Side-chain substitutions in a minibinder against a putative nitroreductase

The target is a putative nitroreductase TM1586 domain-containing protein from Lachnospiraceae. Its site combines helices, strands and loops, with a largely hydrophobic surface bordered by arginines and lysines.

Target sequence, possibly a single domain of the protein: MTESEAIRARHAVRNYTTKPLSPAVIDGPKEEIDQCNRLGQLHIQLVTENGEAFKSMIPLFGRFKNVKNYIALAAKKQDGFYAECGYYGARLMVKAQQAGLNSCRVTNTYNAKKCPVSLAPHEELVGVIAIGYGTTDGTQHKSKSMEKLFNKQNFFIEASGNTVSIRPKDNRPMSQIDIGIVKYHFEVGAGRENFIWK

Starting minibinder, 63 residues with two helices joined by a loop: GPSKAEFQARKDKKVEALLKERQAAGKDKPDPNESDGDKEDNLDEFARLLMERVDQAREEAKQ

Folding the sequences together gives this model.
């Protein structure tokens, strides 16, 4: 399964079975986490068989069920770390899909204080990626046009010749995370050798 | 060779046109009925559609 095939197949899945992750399934994603940490200078950590971050929350919009396994996007606070977490988070969601796992990115609708992760001084937990075996594969039929979806985003995309830039509309962390996610998807579509980020 | 340079120029133009289409649509009013989970799903769908259209433009430029 290619990165583009995985992106096409992946939908947000919030309801999971209790099936545990076997070593054969998770070893690939674990290696990818290590590589993403080296490449992005991040502290991404895997949590398995611990659902406390999703049990004691005030009822939230996500409506998660049986989330016990997730990738925690921890990073040292430094310039660009939100965008790096977005970029490598997207790469890891694709890797999970390639390993036969469903996933959902979760930025706010979980109890971060209940995540059993190690945070060094000056580190932040930016968000998590729920992973596991969904009760469905997610069947999101998109009725919204690309134009309508783009109007909701907090960034501009500009191209000139073979250079491309994505600029935030504001300084919010979410805008930077979103830019990182979109940069990863653009790279998969365009081919990394075929353009230059500005 | 020479086809590589022409290939890149065609891809750049198709990518540029796609991005200008988005900018032309670019009013950024949040939907007041939308939850945080909906915003994450909307971004995921936008990102997928962007990847698909840019990939299509790259494949068309090879032809």
């Amino acid at each position: 399964m290619t990165e583009s095939e995985a992106i096409r197949a992946r939908h947000a899945v919030r309801n999971y079975t209790t099936k545990p992750l076997s070593p054969a399934v998770i070893d690939g994603p674990k290696e990818e986490i290590d590589q993403c940490n080296r490449l992005g200078q991040l502290h991404i950590q895997l949590v398995t068989e611990n659902g406390e971050a999703f049990k004691s929350m005030i009822p939230l919009f996500g409506r998660f069920k049986n989330v016990k396994n997730y990738i925690a996007l921890a990073a040292k606070k430094q310039d660009g770390f939100y965008a790096e977490c977005g970029y490598y988070g997207a790469r890891l969601m694709v890797k999970a899909q390639q390993a036969g796992l469903n996933s959902c990115r979760v930025t706010n609708t979980y109890n971060a204080k209940k995540c059993p992760v190690s945070l060094a001084p000056h580190e932040e937990l930016v968000g998590v990626i729920a992973i596991g075996y969904g009760t469905t594969d997610g069947t999101q039929h998109k009725s919204k046009s690309m134009e309508k979806l783009f109007n909701k985003q907090n960034f501009f995309i500009e191209a000139s010749g073979n250079t491309v830039s994505i600029r935030p509309k504001d300084n919010r962390p979410m805008s930077q995370i979103d830019i990182g996610i979109v940069k990863y998807h653009f790279e998969v579509g365009a081919g990394r050798e075929n353009f230059i980020w500005k | 060779g020479p086809s590589k340079a022409e290939f890149q120029a065609r891809k750049d133009k198709k990518v540029e046109a796609l991005l200008k289409e988005r900018q032309a649509a670019g009013k950024d009013k949040p939907d007041p009925n939308e939850s945080d989970g909906d915003k994450e799903d909307n971004l995921d769908e936008f990102a997928r559609l962007l990847m698909e259209r840019v990939d299509q433009a790259r494949e068309e430029a090879k032809q």

All structures and effects on binding described here are computed, and none is measured in a laboratory. Each trial modifies the reference, meaning the best design so far, and is compared with it.

1. E45W is predicted to hurt binding severely. In the starting design, E45 of the binder's second helix rests against target L149. The variant cannot be placed reliably on the target, so although the indole may be too bulky here, no new contacts are available to support that inference. E45 is retained.

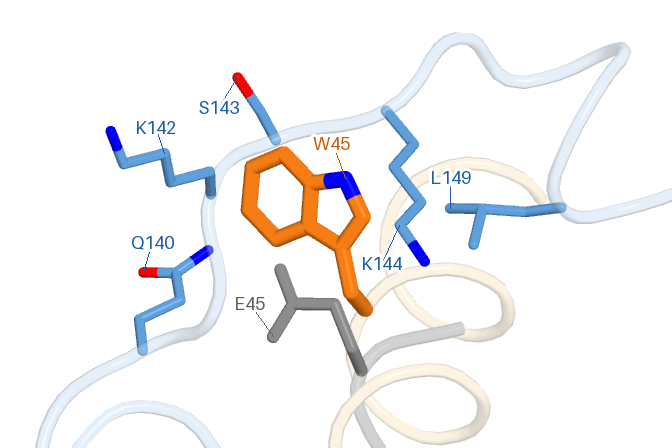
E45W near target Q140, K144 and L149, with the old side chain in gray, the new one in orange and target residues in blue. Each close-up shows one of several predicted models, with close polar atoms joined by dashes; the text counts only contacts that most of the models share.

2. In terms of predicted binding, the E52D variant is greatly impaired. Binder E52, in the second helix, lies against target R8 and forms a salt bridge with it, whereas the variant has no dependable bound structure. Aspartate keeps the charge but is one methylene shorter, which suggests that reach matters. The reference stands.

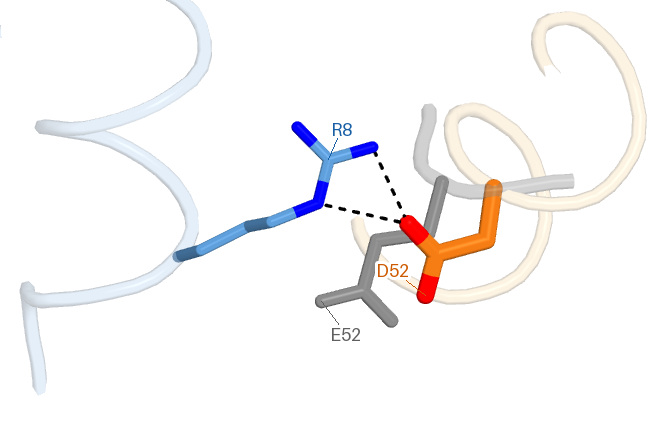
E52D beside target R8.

3. In the K11E + E45G variant, the modelled association is far weaker than in the reference. Beforehand, binder K11 in the first helix touches target N194, and binder E45 touches target L149; afterwards, the binder's placement is uncertain. Either the charge reversal or a helix-destabilizing glycine could be responsible, and neither substitution is kept.

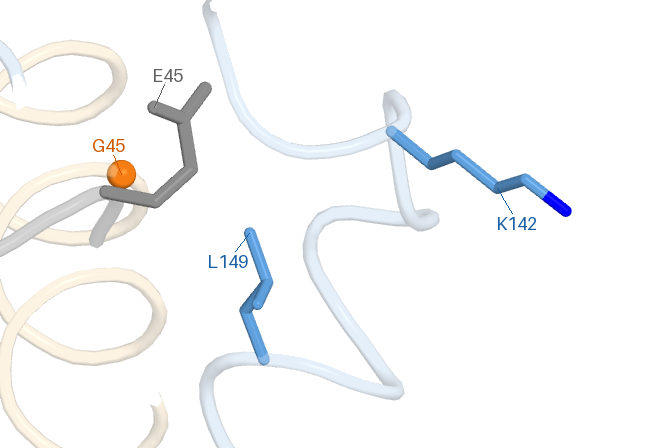
E45G with target K142 and L149.

4. Following N42D, the target is expected to be bound about as well as by the reference. This second-helix position exchanges a hydrogen bond to target K144 for salt bridges with K144 and K152, and stays against target L149. However, the binder shifts and its E34 loses a salt bridge to the same K144, so gain and loss may cancel. N42 stays.

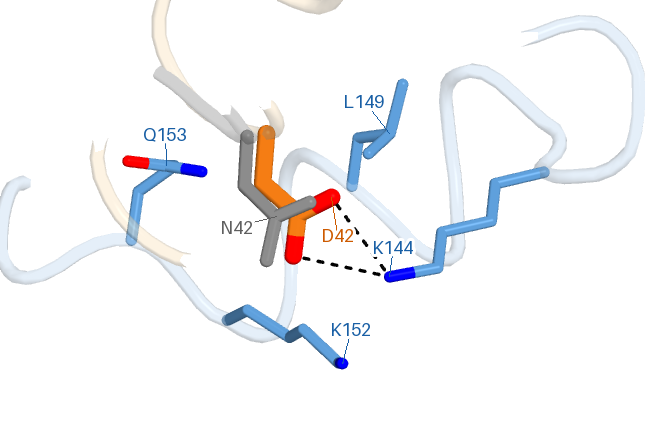
N42D among target K144, L149, K152 and Q153.

5. Built from the reference, the G37E + D55A variant is the stronger predicted binder. Binder G37, early in the second helix, only grazes target R14, while E37 lies along it and forms a salt bridge. Farther down the helix, A55 gives up the aspartate's salt bridge to target R8 but remains against target G189. The new charge pair is a plausible cause, although the pose also shifts and neither substitution is tested alone. Both enter the reference.

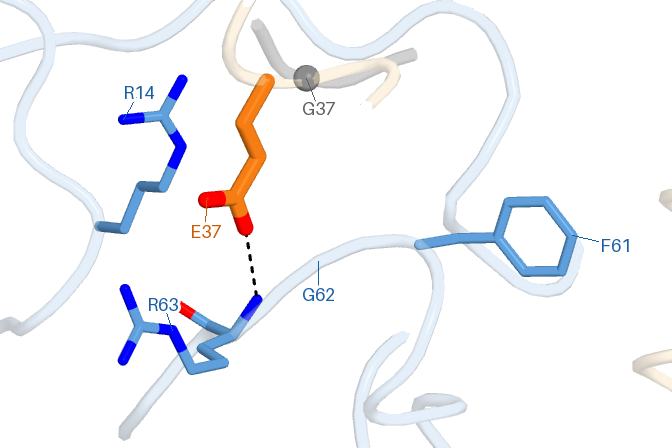
G37E near target R14, F61 and R63.

6. L19F seems not to matter for predicted binding. In the current pose, L19 of the binder's first helix contacts target F61. With phenylalanine the binder moves, the ring finds no consistent partner, and binder N42 loses its hydrogen bond to target K144. The contacts do not explain why these losses cost so little. Leucine is retained.

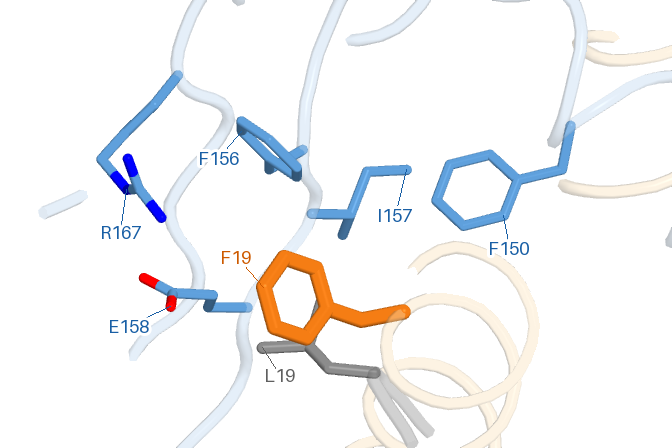
L19F near target F150, F156 and I157, with the old binder superimposed on the new pose.

7. Computed binding is improved in the R22I variant. Binder R22, in the first helix, has no lasting contact in the reference, whereas I22 settles against target M146 and F150, a nonpolar patch likely to suit a branched hydrocarbon. The pose shifts, bringing binder D12 to target G161 and N162 and binder V15 to target F186, although salt bridges to target R8 and E193 are lost. This variant becomes the reference.

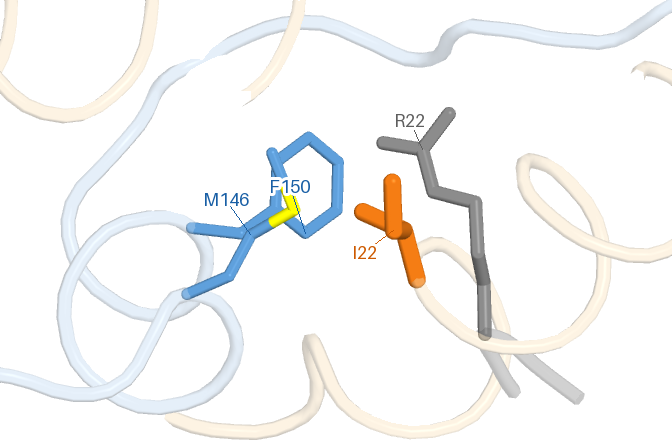
R22I with target M146 and F150, the old binder being overlaid on the new pose.

8. With L19F made in this new reference, the modelled association is weaker. Binder L19 now sits among target I157, E158, A159 and F186. Phenylalanine keeps these neighbours except E158, and elsewhere binder E40 loses its hydrogen bond to the backbone of target T107. The contrast with trial 6 suggests that the cost of a ring depends on the surface that the pose presents to it. The substitution is dropped.

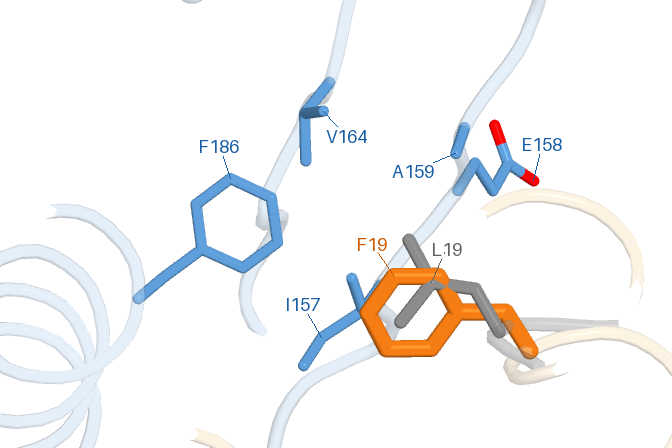
L19F among target I157, E158, A159 and F186.

9. After K29T, the target is predicted to be held about as well as before. Lysine and threonine at this position in the binder's loop both only brush target N151, so the side chain probably contributes little. The reference is unchanged.

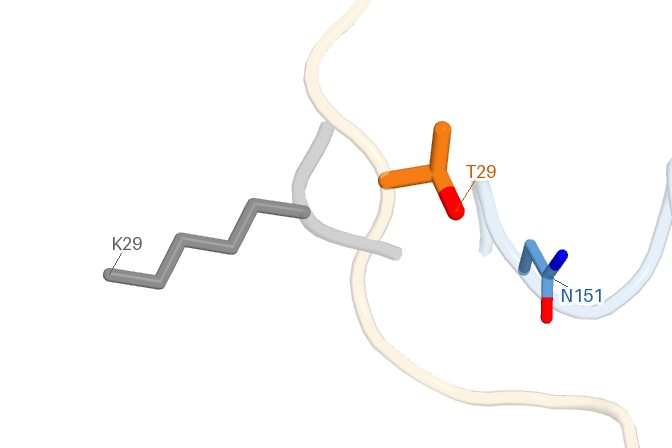
K29T near target N151, with the old binder superimposed on the new pose.

10. The L50W + R53M variant, derived from the reference, is by far the weaker computed binder. In the second helix, L50 contacts target M146 and F186; W50 leaves M146 and meets target I157, V182, H185 and F186. Binder position 53 touches target M146 with either side chain, but binder I22 loses its contact there. The large indole may displace the first helix, though its effect cannot be separated from that of R53M. Neither is carried forward.

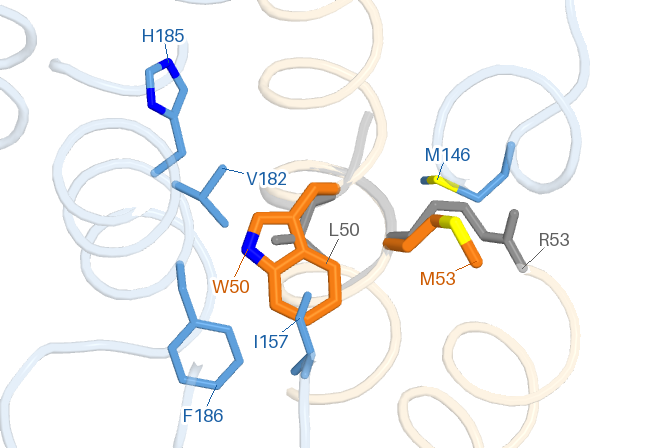
L50W + R53M with target M146, I157, V182, H185 and F186.

11. D44Y appears to make little difference to modelled binding. Binder D44, in the second helix, forms salt bridges with target R10 and R105. Tyrosine instead lies against target M93, R105, I181 and H185, while binder E40 and R48 lose hydrogen bonds. Added packing may roughly repay the lost polar interactions. D44 is kept.

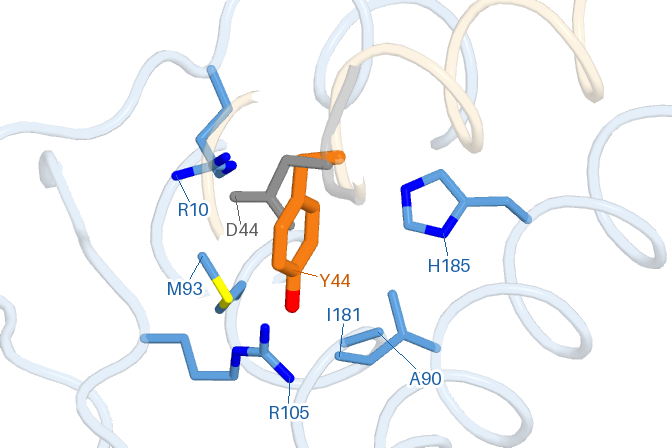
D44Y among target R10, M93, R105, I181 and H185.

12. As to predicted binding, the L19Y variant is impaired. Of the leucine's target partners, I157, E158, A159 and F186, tyrosine retains only A159, and binder V15 also parts from target F186. Together with trial 8, this suggests that in this pose the surface accommodates leucine better than an aromatic ring. L19 remains.

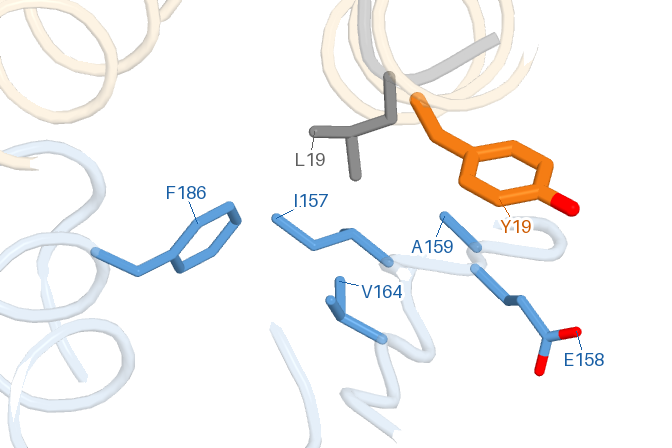
L19Y near target I157, A159 and F186.

13. In the L19Y + D41Q variant, the computed association is much weaker than in the reference. Binder Y19 touches target A159, V164 and F186 but loses the leucine's contacts with I157 and E158. In the second helix, D41Q replaces a salt bridge to target R14 with a contact to target H141. Because L19Y alone costs less, removing the charge probably adds to the penalty. Both substitutions are discarded.

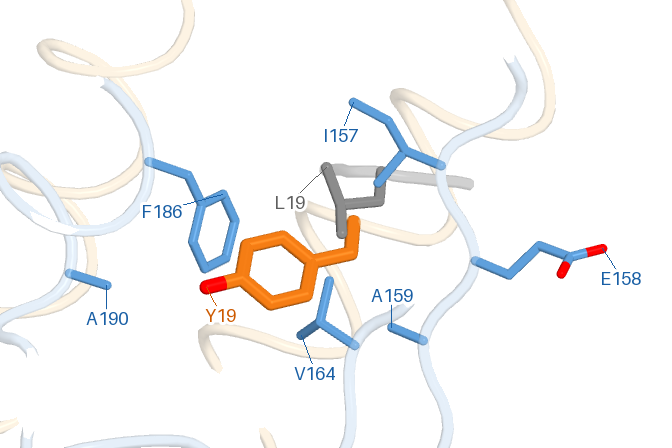
L19Y with target A159, V164, F186 and A190.

14. Following L49A, the target is expected to be bound about equally well. Alanine at this second-helix position still reaches target M146, as leucine does, so the longer side chain seems dispensable. The reference keeps L49.

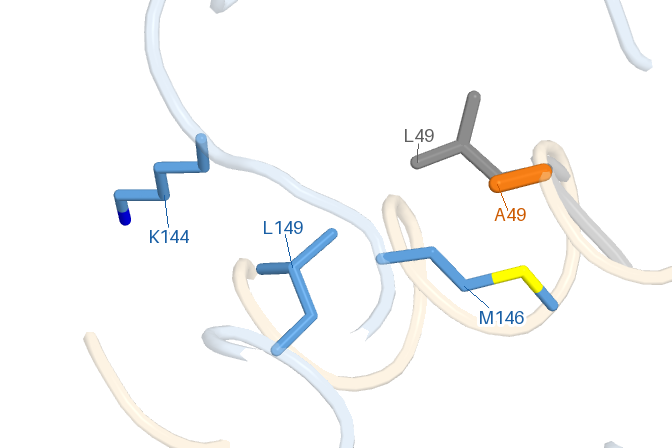
L49A beside target K144, M146 and L149.

15. Made from the reference, the A25N variant is neither clearly stronger nor weaker as a predicted binder. Both residues, at the end of the binder's first helix, touch target E147, and the added amide gains no hydrogen bond to the target. A25 stays.

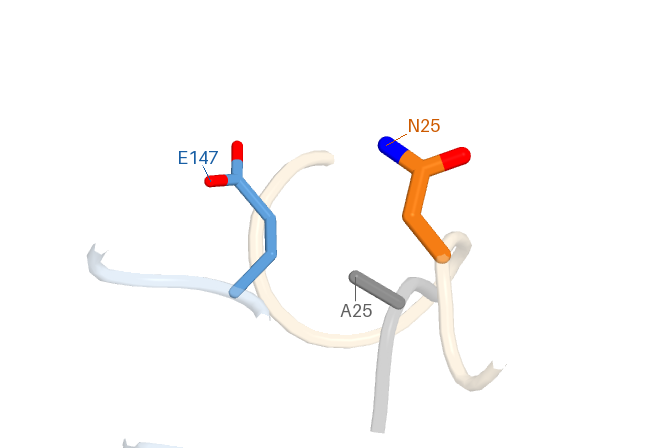
A25N beside target E147.

16. K11F is predicted to help binding. Binder K11, in the first helix, has no stable partner in the reference, while F11 lies against target A190 and N194. Binder F7 also reaches N194, the backbone of binder A25 bonds to target N151, and binder E52 regains its salt bridge with target R8, although binder R58 leaves N194. A rigid ring may cover this helical surface better than a flexible, charged chain. The substitution is adopted.

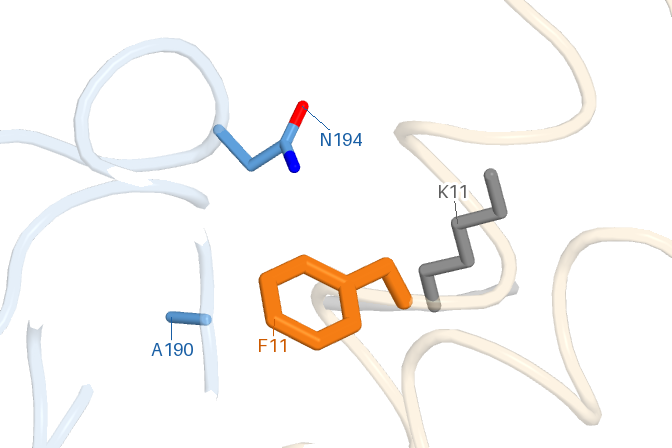
K11F with target A190 and N194.

The best design of the series carries K11F + R22I + G37E + D55A. It ranks far above the start in predicted binding, and its interface is modelled with confidence.

Final sequence: GPSKAEFQARFDKKVEALLKEIQAAGKDKPDPNESDEDKEDNLDEFARLLMERVAQAREEAKQ

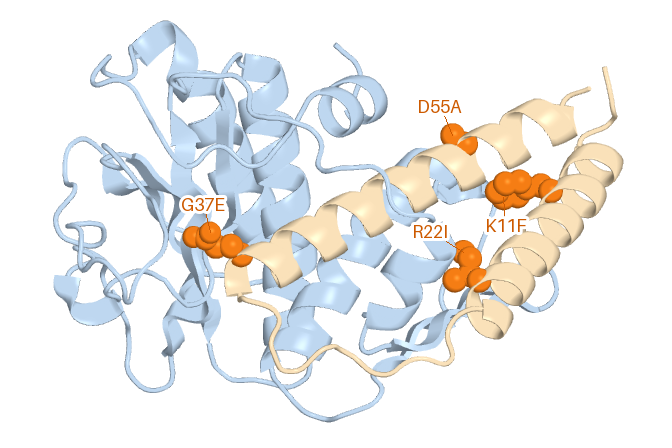
The final complex, with the target in pale blue, the binder in pale orange and the side chains that differ from the start as orange spheres.

The predictions favor a hydrophobic core flanked by acidic side chains. In the modelled complex, binder L43, F46, L50, M51 and V54 cover the target surface that includes F155, I181, V182, H185, F186 and G189, although none is varied on its own. The first helix does best with phenylalanine at 11 against target A190 and N194, leucine at 19 against target I157 to A159, and isoleucine at 22 against target M146 and F150.

Around this core, the predictions favor carboxylates at binder positions 37 and 41 facing target R14, on evidence from paired substitutions, and the full length of glutamate at 52 facing target R8. The binder tolerates A25N, K29T, N42D, D44Y and L49A without clear predicted gain. The changes to avoid are aromatic rings at 19 in the final pose, tryptophan at 45, aspartate at 52, and the combinations K11E + E45G, L50W + R53M and L19Y + D41Q.